A glutamate near the end of a helix, just before the chain turns into a loop, marked the site this nanobody faced on a bacterial winged helix-turn-helix domain-containing protein. The effects described here are what a structure prediction model expects, for structures and outcomes alike, and real binding may differ.

Target: RLQARWKDKPIALMPNEYRLLRYLMEQPGHVFSRGQLIAALGKNEQPIDERTVDAWVSRLRRALRDVGAGYPLRTVRSLGYVLDKP

Starting nanobody: QVQLVESGGGLVQAGGSLRLSCAASGFTPSPTSMGWYRQAPGKEREFVAAIYWVLGITYYADSVKGRFTISRDNAKNTVYLQMNSLKPEDTAVYYCAVTVSFYGLGGRKKTYWGQGTQVTVSS

A model of the two together, with the target as the first chain:
């Protein structure tokens, strides 16, 4: 339903990873805990857990690296995840 | 004072092109994304395209993929939507949308909307 691109190259992501990326890009530099990401992205009748969030983050990192966007998505130990400002 | 100034709409024949502009001013902090939504009579407002300042990533709805290109002015908070190969189905009021992020506890964002510009594609 949506297509994300970096420098006119498509970013290969699954739907929930698109949602995660968009959520993080709207608030760059903000460290989100796993609980915050669960609350923001876990919707409807299918609750998600921290393992699911970690899996989405892992795949998003890979997709950004593969398209050449580098490593802007960092883990902040004991706190959560952040998409760095450029 | 926050301002969004949209321009570039109009009447065009199918197969033609239009270029929309949205200039954002008075925003503090600066926008994190800018983009376009559209609303045809009797339909819900739908996402068209957005560009994010982080990494310059762009998003497109499938219905406009390959025909529309969003871009930004490096020096300004201004975005453009180049609309090519226009179809009667693209007829709508196009709204500029601007998102700002507020740093603080809990991470907050706010989206601002323009007044809209009419695009009419005749067959």
């Amino acid at each position: 339903r949506l297509q994300a691109r970096w420098k006119d190259k498509p970013i290969a992501l699954m739907p929930n990873e698109y949602r995660l990326l968009r959520y993080l890009m709207e608030q760059p530099g903000h460290v989100f805990s796993r609980g915050q990401l669960i609350a923001a992205l876990g919707k409807n009748e299918q609750p998600i857990d921290e393992r699911t969030v970690d899996a989405w983050v892992s795949r998003l990192r890979r997709a950004l690296r593969d398209v050449g966007a580098g490593y802007p998505l960092r883990t902040v130990r004991s706190l959560g995840y952040v998409l760095d400002k450029p | 004072q926050v301002q969004l100034v949209e321009s570039g709409g109009g009447l065009v024949q199918a197969g033609g092109s239009l270029r929309l502009s949205c200039a954002a001013s008075g925003f503090t902090p600066s926008p994190t994304s800018m983009g376009w939504y559209r609303q045809a009579p009797g339909k819900e407002r739908e996402f068209v395209a957005a560009i994010y300042w982080v990494l310059g990533i762009t998003y497109y709805a499938d219905s406009v993929k390959g025909r529309f290109t969003i871009s930004r002015d490096n020096a300004k908070n201004t975005v453009y939507l180049q609309m090519n190969s226009l179809k009667p189905e693209d007829t709508a009021v196009y709204y500029c949308a601007v998102t700002v992020s507020f740093y603080g506890l809990g991470g907050r964002k706010k989206t601002y909307w323009g007044q809209g510009t009419q695009v009419t594609v005749s067959s």

Numbering runs sequentially along each chain, without an antibody scheme. That glutamate, Glu26, shared its helix with Tyr18, Leu21, Arg22 and Met25, and the target's loop ran on through Gln27 to Phe32. The nanobody's CDR2 lay against the helix, while its residues 58, 60 and 62 made backbone hydrogen bonds to the target's N-terminal segment at Arg5, Gln3 and Arg1. CDR1 and CDR3 reached Glu26 and the loop. Every change was in the nanobody, and each variant was compared with the working design, the best one so far.

## Variant 1: positions 57 and 107

With p.Ile57Val in CDR2 and p.Gly107Pro in CDR3, predicted binding was stronger. The shorter valine still packed against target Ile11 and Met25 but gave up Trp6 and Leu21. Where glycine had only grazed the target's loop, proline rested on Gln27, His30 and Phe32, and may have stiffened CDR3. Either change could have been responsible, and both entered the working design.

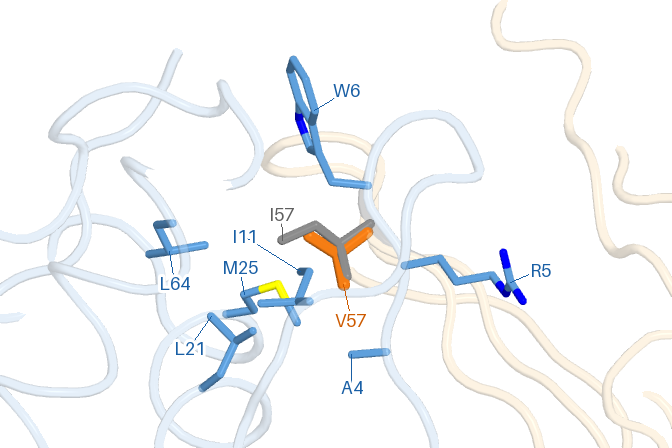
Position 57 in p.Ile57Val, with the old side chain gray, the new one orange and target residues, including Trp6, Ile11 and Met25, blue. Here and below, any dashes link polar atoms that lie close in one sampled model; the text goes by what most predictions agree on, which may be fewer bonds.

## Variant 2: position 52

The CDR2 change p.Tyr52Asn made predicted binding much weaker. The tyrosine had lain across target Arg22, Met25 and Glu26, hydrogen-bonding to the glutamate. With asparagine, the model could not place the nanobody reliably. A short amide probably could not cover the helix as the ring had.

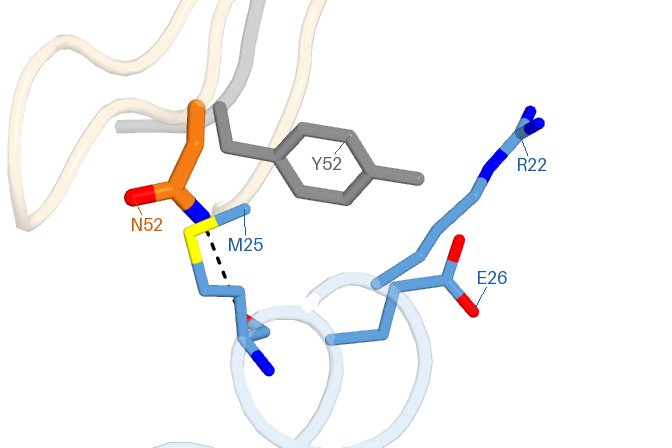
The site of p.Tyr52Asn beside target Arg22, Met25 and Glu26.

## Variant 3: position 59

Predicted binding became much stronger with p.Tyr59Met in CDR2. Tyrosine had touched target Leu2, Ala4, Tyr18, Arg22 and Met25 and hydrogen-bonded to the helix backbone. Methionine settled against Ala4, Leu21 and Arg22, suggesting that a slim, flexible chain suited the space between strand and helix better than a rigid ring. Binder Thr32 also regained a hydrogen bond to the Glu26 backbone, while Tyr52 lost its bond to that residue. Met59 was carried forward.

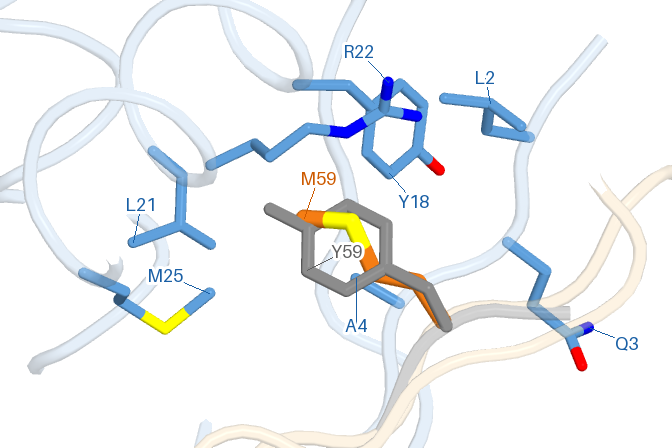
The change p.Tyr59Met among target Ala4, Tyr18, Leu21 and Arg22.

## Variant 4: positions 59 and 103

Pairing p.Met59Ser with p.Tyr103Phe in CDR3 left predicted binding about the same. Serine traded methionine's packing for contact and a hydrogen bond with target Tyr18. Phenylalanine, lacking a hydroxyl, lost the bond to the target's Pro28 backbone but lay against Gly29 and His30. Position 59 apparently could manage with a small polar residue, at least in this pairing. The working design stayed as it was.

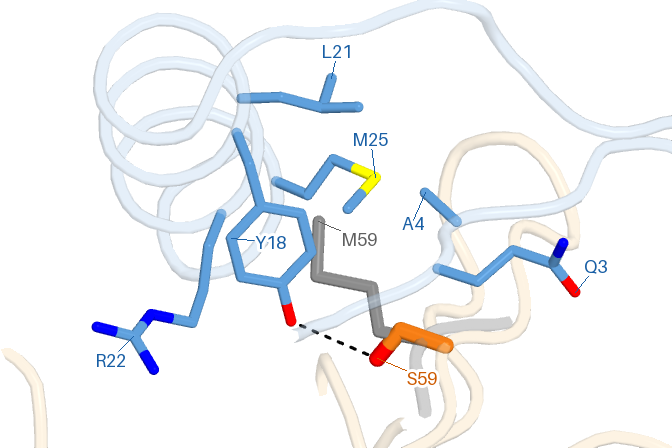
The change p.Met59Ser near target Ala4, Tyr18, Leu21 and Arg22.

## Variant 5: positions 101 and 107

Two CDR3 changes, p.Ser101Leu and p.Pro107Ala, weakened predicted binding. Leucine packed on target Gln27, which serine had only brushed, but alanine did not keep proline's contact with His30. Binder Tyr103 also came away from Pro28 and His30, so the pair may have shifted CDR3 off the target's loop.

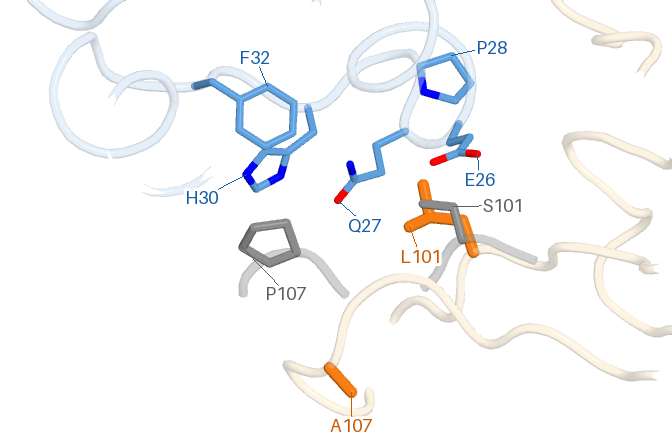
The changes p.Ser101Leu and p.Pro107Ala opposite target Gln27, His30 and Phe32.

## Variant 6: positions 53, 99, 103 and 110

The combination of p.Trp53Leu in CDR2 with p.Thr99Leu, p.Tyr103Leu and p.Lys110Tyr in CDR3 gave stronger predicted binding. Leu99 packed against target Glu26, as threonine had. Leu103 exchanged tyrosine's hydrogen bond to Pro28 for nonpolar contact with Gly29, keeping His30. Positions 53 and 110 had no lasting target contact before or after. The contacts did not single out a cause, and all four changes joined the working design.

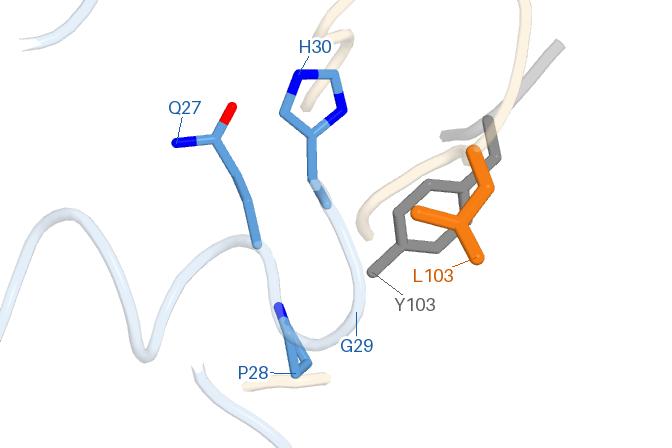
The change p.Tyr103Leu beside target Pro28, Gly29 and His30.

## Variant 7: positions 52 and 59

When p.Tyr52Ser was combined with p.Met59Asn, predicted binding was far weaker. No dependable arrangement of the complex emerged. Both side chains that had covered target Arg22 were now short and polar, which probably left too little surface against the helix.

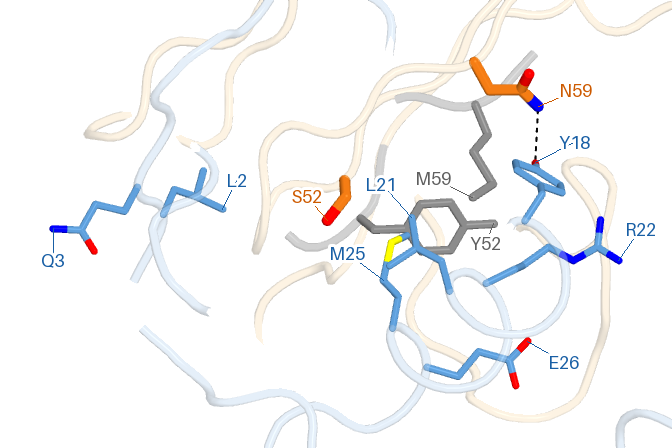
The sites of p.Tyr52Ser and p.Met59Asn near target Leu21, Arg22, Met25 and Glu26.

## Variant 8: positions 52, 54, 57 and 59

Four CDR2 changes, p.Tyr52Val, p.Val54Tyr, p.Val57Trp and p.Met59Trp, left predicted binding much weaker. The nanobody's position became uncertain. Val54 had fitted among target Met25, Pro28 and Leu83 to Lys85, and Val57 against Trp6, Ile11 and Met25. Large rings there and at 59 may have crowded the interface, though losing Tyr52 could have been enough.

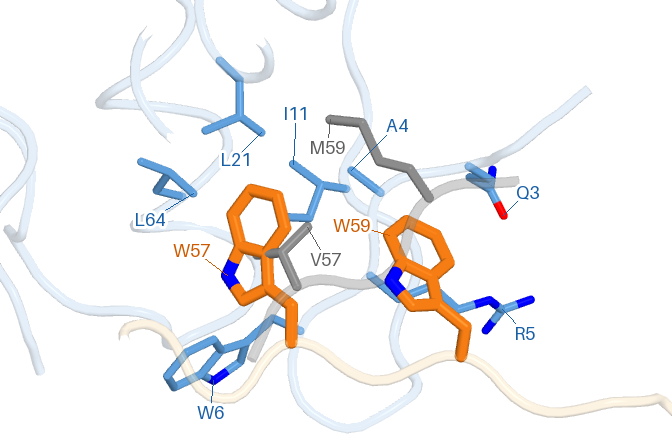
The changes p.Val57Trp and p.Met59Trp near target Ala4, Trp6, Ile11 and Leu21.

## Variant 9: positions 52 and 54

Much weaker predicted binding followed p.Tyr52Arg with p.Val54Ala. The model offered no trustworthy complex. Arginine would have put a positive charge beside target Arg22, and alanine would have filled less of the space by Met25 and Pro28, but these remained inferences from the earlier structure.

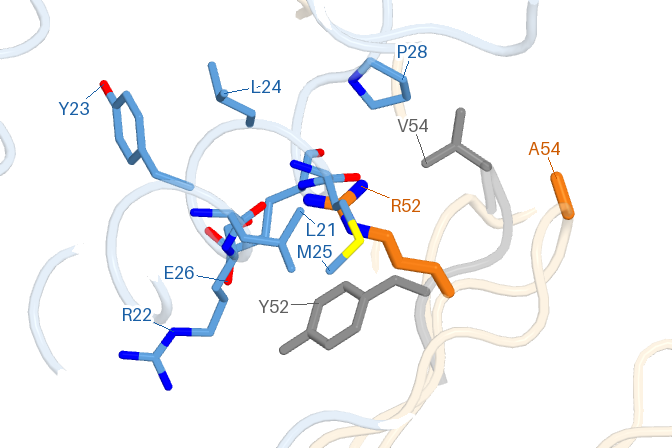
The changes p.Tyr52Arg and p.Val54Ala, laid onto the earlier design's pose, near target Arg22, Met25, Glu26 and Pro28.

## Variant 10: positions 32 and 59

With p.Thr32His in CDR1 and p.Met59Asp, predicted binding fell sharply. Histidine kept contact with target Pro28 but lost threonine's hydrogen bond to the Glu26 backbone. Aspartate left Ala4, Leu21 and Arg22 for Leu2 and Tyr18, hydrogen-bonding to the latter. Binder Val57 slipped off Trp6 and Ile11, and Tyr60 lost its backbone bond to Gln3. A charge in this largely nonpolar space may have disturbed the strand pairing.

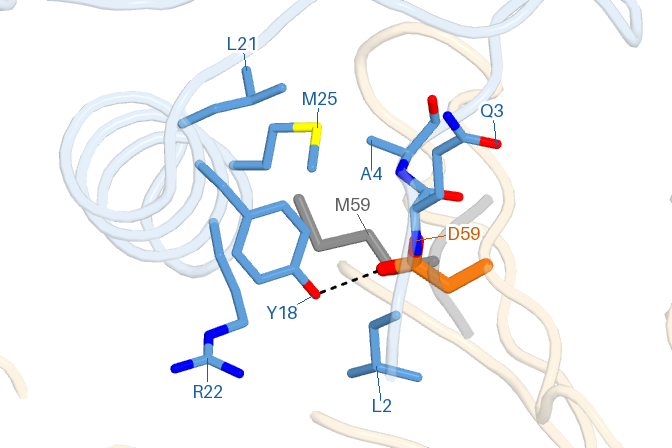
The change p.Met59Asp among target Leu2, Ala4, Tyr18 and Leu21.

## Variant 11: positions 52, 55, 103 and 107

The set p.Tyr52Val, p.Leu55Phe, p.Leu103Ala and p.Pro107Ile greatly weakened predicted binding. On the target's helix, Val52 reached only Met25. Phe55, in CDR2, spread over target Met25, Pro28, Leu83, Asp84 and Pro86 but lacked leucine's backbone hydrogen bond to Trp6. Ala103 scarcely met the target's loop, while Ile107 added Gln27. The new packing apparently did not offset the losses.

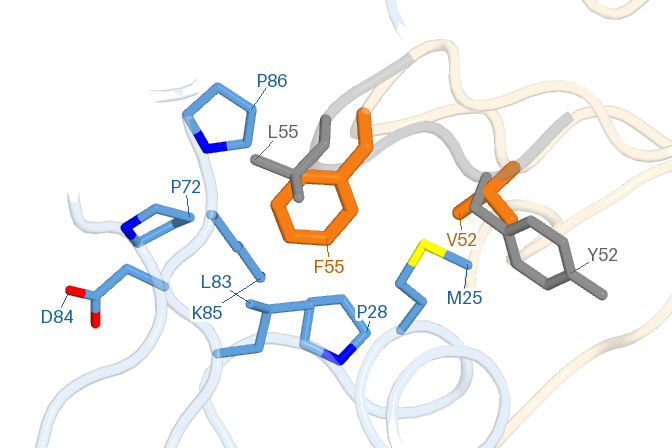
The changes p.Leu55Phe and p.Tyr52Val with target Met25, Pro28, Leu83 and Pro86.

## Variant 12: positions 54 and 59

Predicted binding was far weaker for p.Val54Lys with p.Met59Leu. Lysine only grazed target Pro28, abandoning valine's place by Met25 and Leu83, perhaps because its charge was unwelcome there and near Lys85. Branched leucine kept target Ala4 but missed Leu21 and Arg22. Binder Tyr52 recovered its hydrogen bond to Glu26 but came off Arg22.

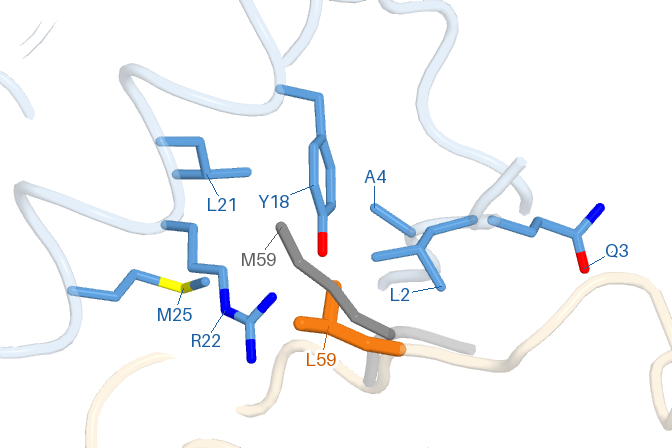
The change p.Met59Leu near target Ala4, Leu21 and Arg22.

## Variant 13: positions 52 and 109

Combining p.Tyr52Trp with p.Lys109Asn in CDR3 produced much weaker predicted binding. The model could not settle on a placement. Lys109 had formed a salt bridge with target Glu26, which neutral asparagine could not replace, and tryptophan may have fitted the helix poorly. The two effects could not be separated.

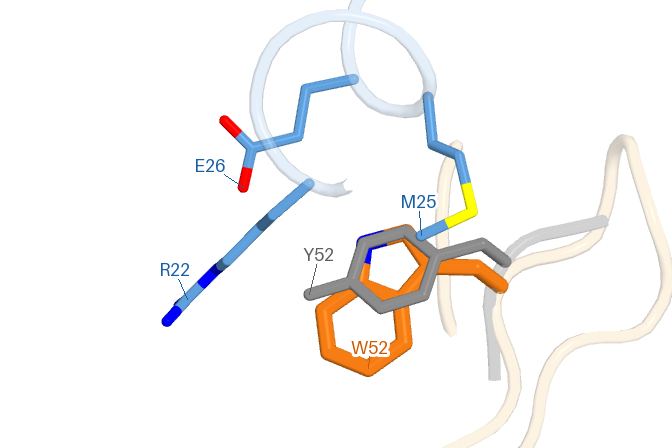
The site of p.Tyr52Trp beside target Arg22, Met25 and Glu26.

## Variant 14: positions 59 and 109

Two phenylalanines, p.Met59Phe and p.Lys109Phe, also made predicted binding much weaker. Phe59 touched target Leu2, Ala4, Arg22 and Met25 but missed Leu21, much like the original tyrosine. Phe109 lay against Glu26 and Gln27 with no charge to pair with the glutamate. The returning ring and the lost salt bridge were both plausible costs.

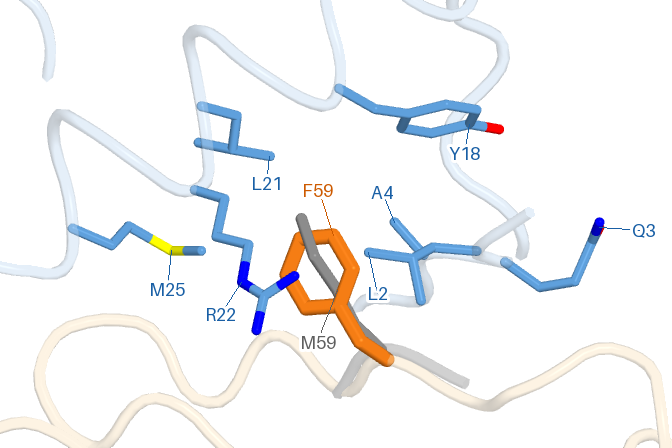
The change p.Met59Phe among target Leu2, Ala4, Arg22 and Met25.

## Variant 15: positions 101 and 107

For p.Ser101Thr with p.Pro107Ile, predicted binding was weaker. Threonine gained a hydrogen bond to the target's Glu26 backbone, and isoleucine added Gln27 to proline's contacts with His30 and Phe32. However, binder Thr32 lost its hold on Glu26 and Pro28, and Tyr52 left Glu26. The local gains seemed to come at the expense of the other CDRs.

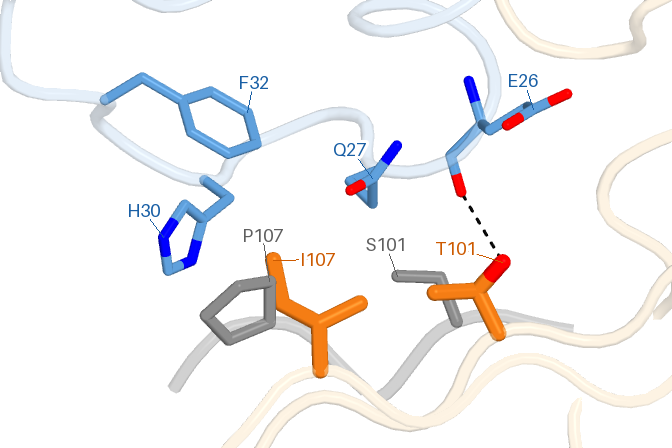
The changes p.Ser101Thr and p.Pro107Ile facing target Glu26, Gln27, His30 and Phe32.

## Variant 16: positions 55 and 59

A large drop in predicted binding came with p.Leu55Val and p.Met59His. The complex could not be modelled with confidence. Valine might have fallen short of target Pro72 and Leu83, where leucine had packed, and histidine again put a rigid ring between strand and helix.

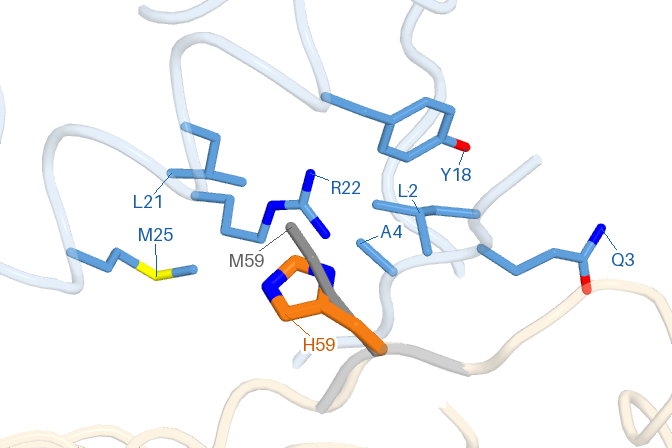
The change p.Met59His, laid onto the earlier design's pose, near target Ala4, Leu21 and Arg22.

## Variant 17: position 107

On its own, p.Pro107Arg left predicted binding essentially unchanged. Arginine made no persistent target contact, so proline's packing on His30 and Phe32 appeared dispensable. That cast suspicion on position 101 in variants 5 and 15, without proving it responsible. The working design kept proline.

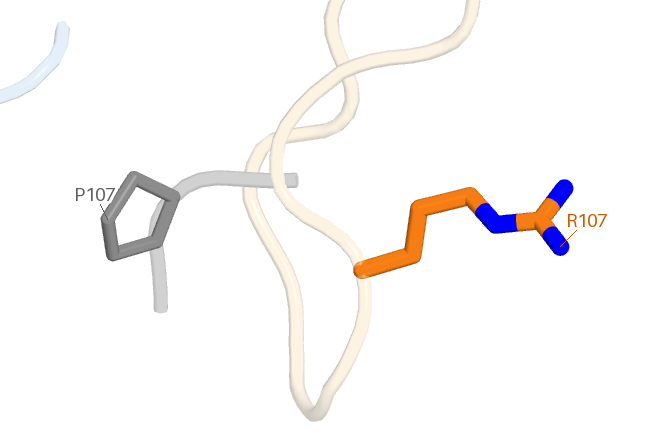
The change p.Pro107Arg, with the old binder laid onto the new pose and no target residue close enough to draw.

## Variant 18: position 52

With p.Tyr52Met alone, predicted binding was much weaker. Methionine still packed on target Arg22 and Met25 but no longer on Glu26, and binder Val54 lost Met25, Leu83 and Asp84. Hydrophobicity alone seemed insufficient here, and the tyrosine's shape may also have helped seat the rest of CDR2.

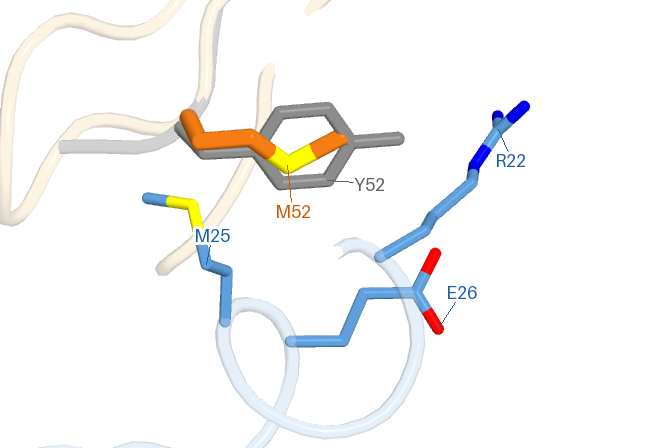
The change p.Tyr52Met against target Arg22, Met25 and Glu26.

## What the target wanted

The best design overall was variant 6, with a confidently modelled interface and much stronger predicted binding than the start. It carried p.Trp53Leu, p.Ile57Val, p.Tyr59Met, p.Thr99Leu, p.Tyr103Leu, p.Gly107Pro and p.Lys110Tyr.

Final nanobody: QVQLVESGGGLVQAGGSLRLSCAASGFTPSPTSMGWYRQAPGKEREFVAAIYLVLGVTMYADSVKGRFTISRDNAKNTVYLQMNSLKPEDTAVYYCAVLVSFLGLGPRKYTYWGQGTQVTVSS

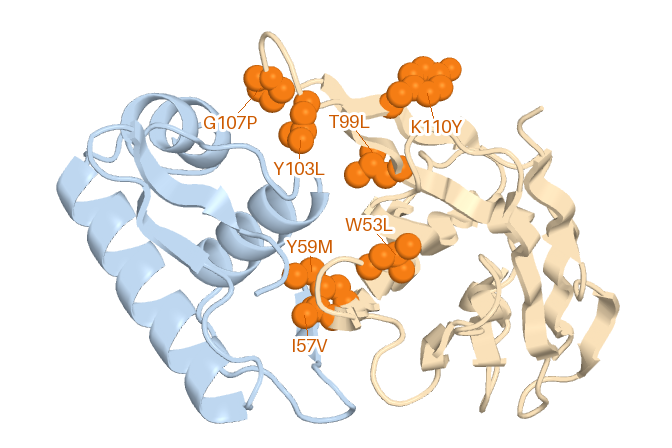
The final complex, with the target pale blue, the binder pale orange and side chains that differ from the start as orange spheres.

The predictions favored a CDR2 fitted closely to the target's helix. Binder position 52 needed tyrosine across Arg22, Met25 and Glu26, and every variant replacing it fared much worse. Position 59 did best with flexible methionine against target Ala4, Leu21 and Arg22, although serine was tolerated in one pairing. Modest aliphatic side chains, Val54, Leu55 and Val57, covered the neighbouring nonpolar surface, while binder residues 58, 60 and 62 paired with the target's N-terminal backbone.

Around target Glu26, the favored design kept Lys109 for the salt bridge, Thr32 for a backbone hydrogen bond and a small Ser101, though none was tested alone. Positions 103 and 107 were more forgiving. The predictions argued most clearly against replacing Tyr52 or putting a ring at 59, and more tentatively against charge at 54 or 59, removing the charge at 109, or enlarging 101.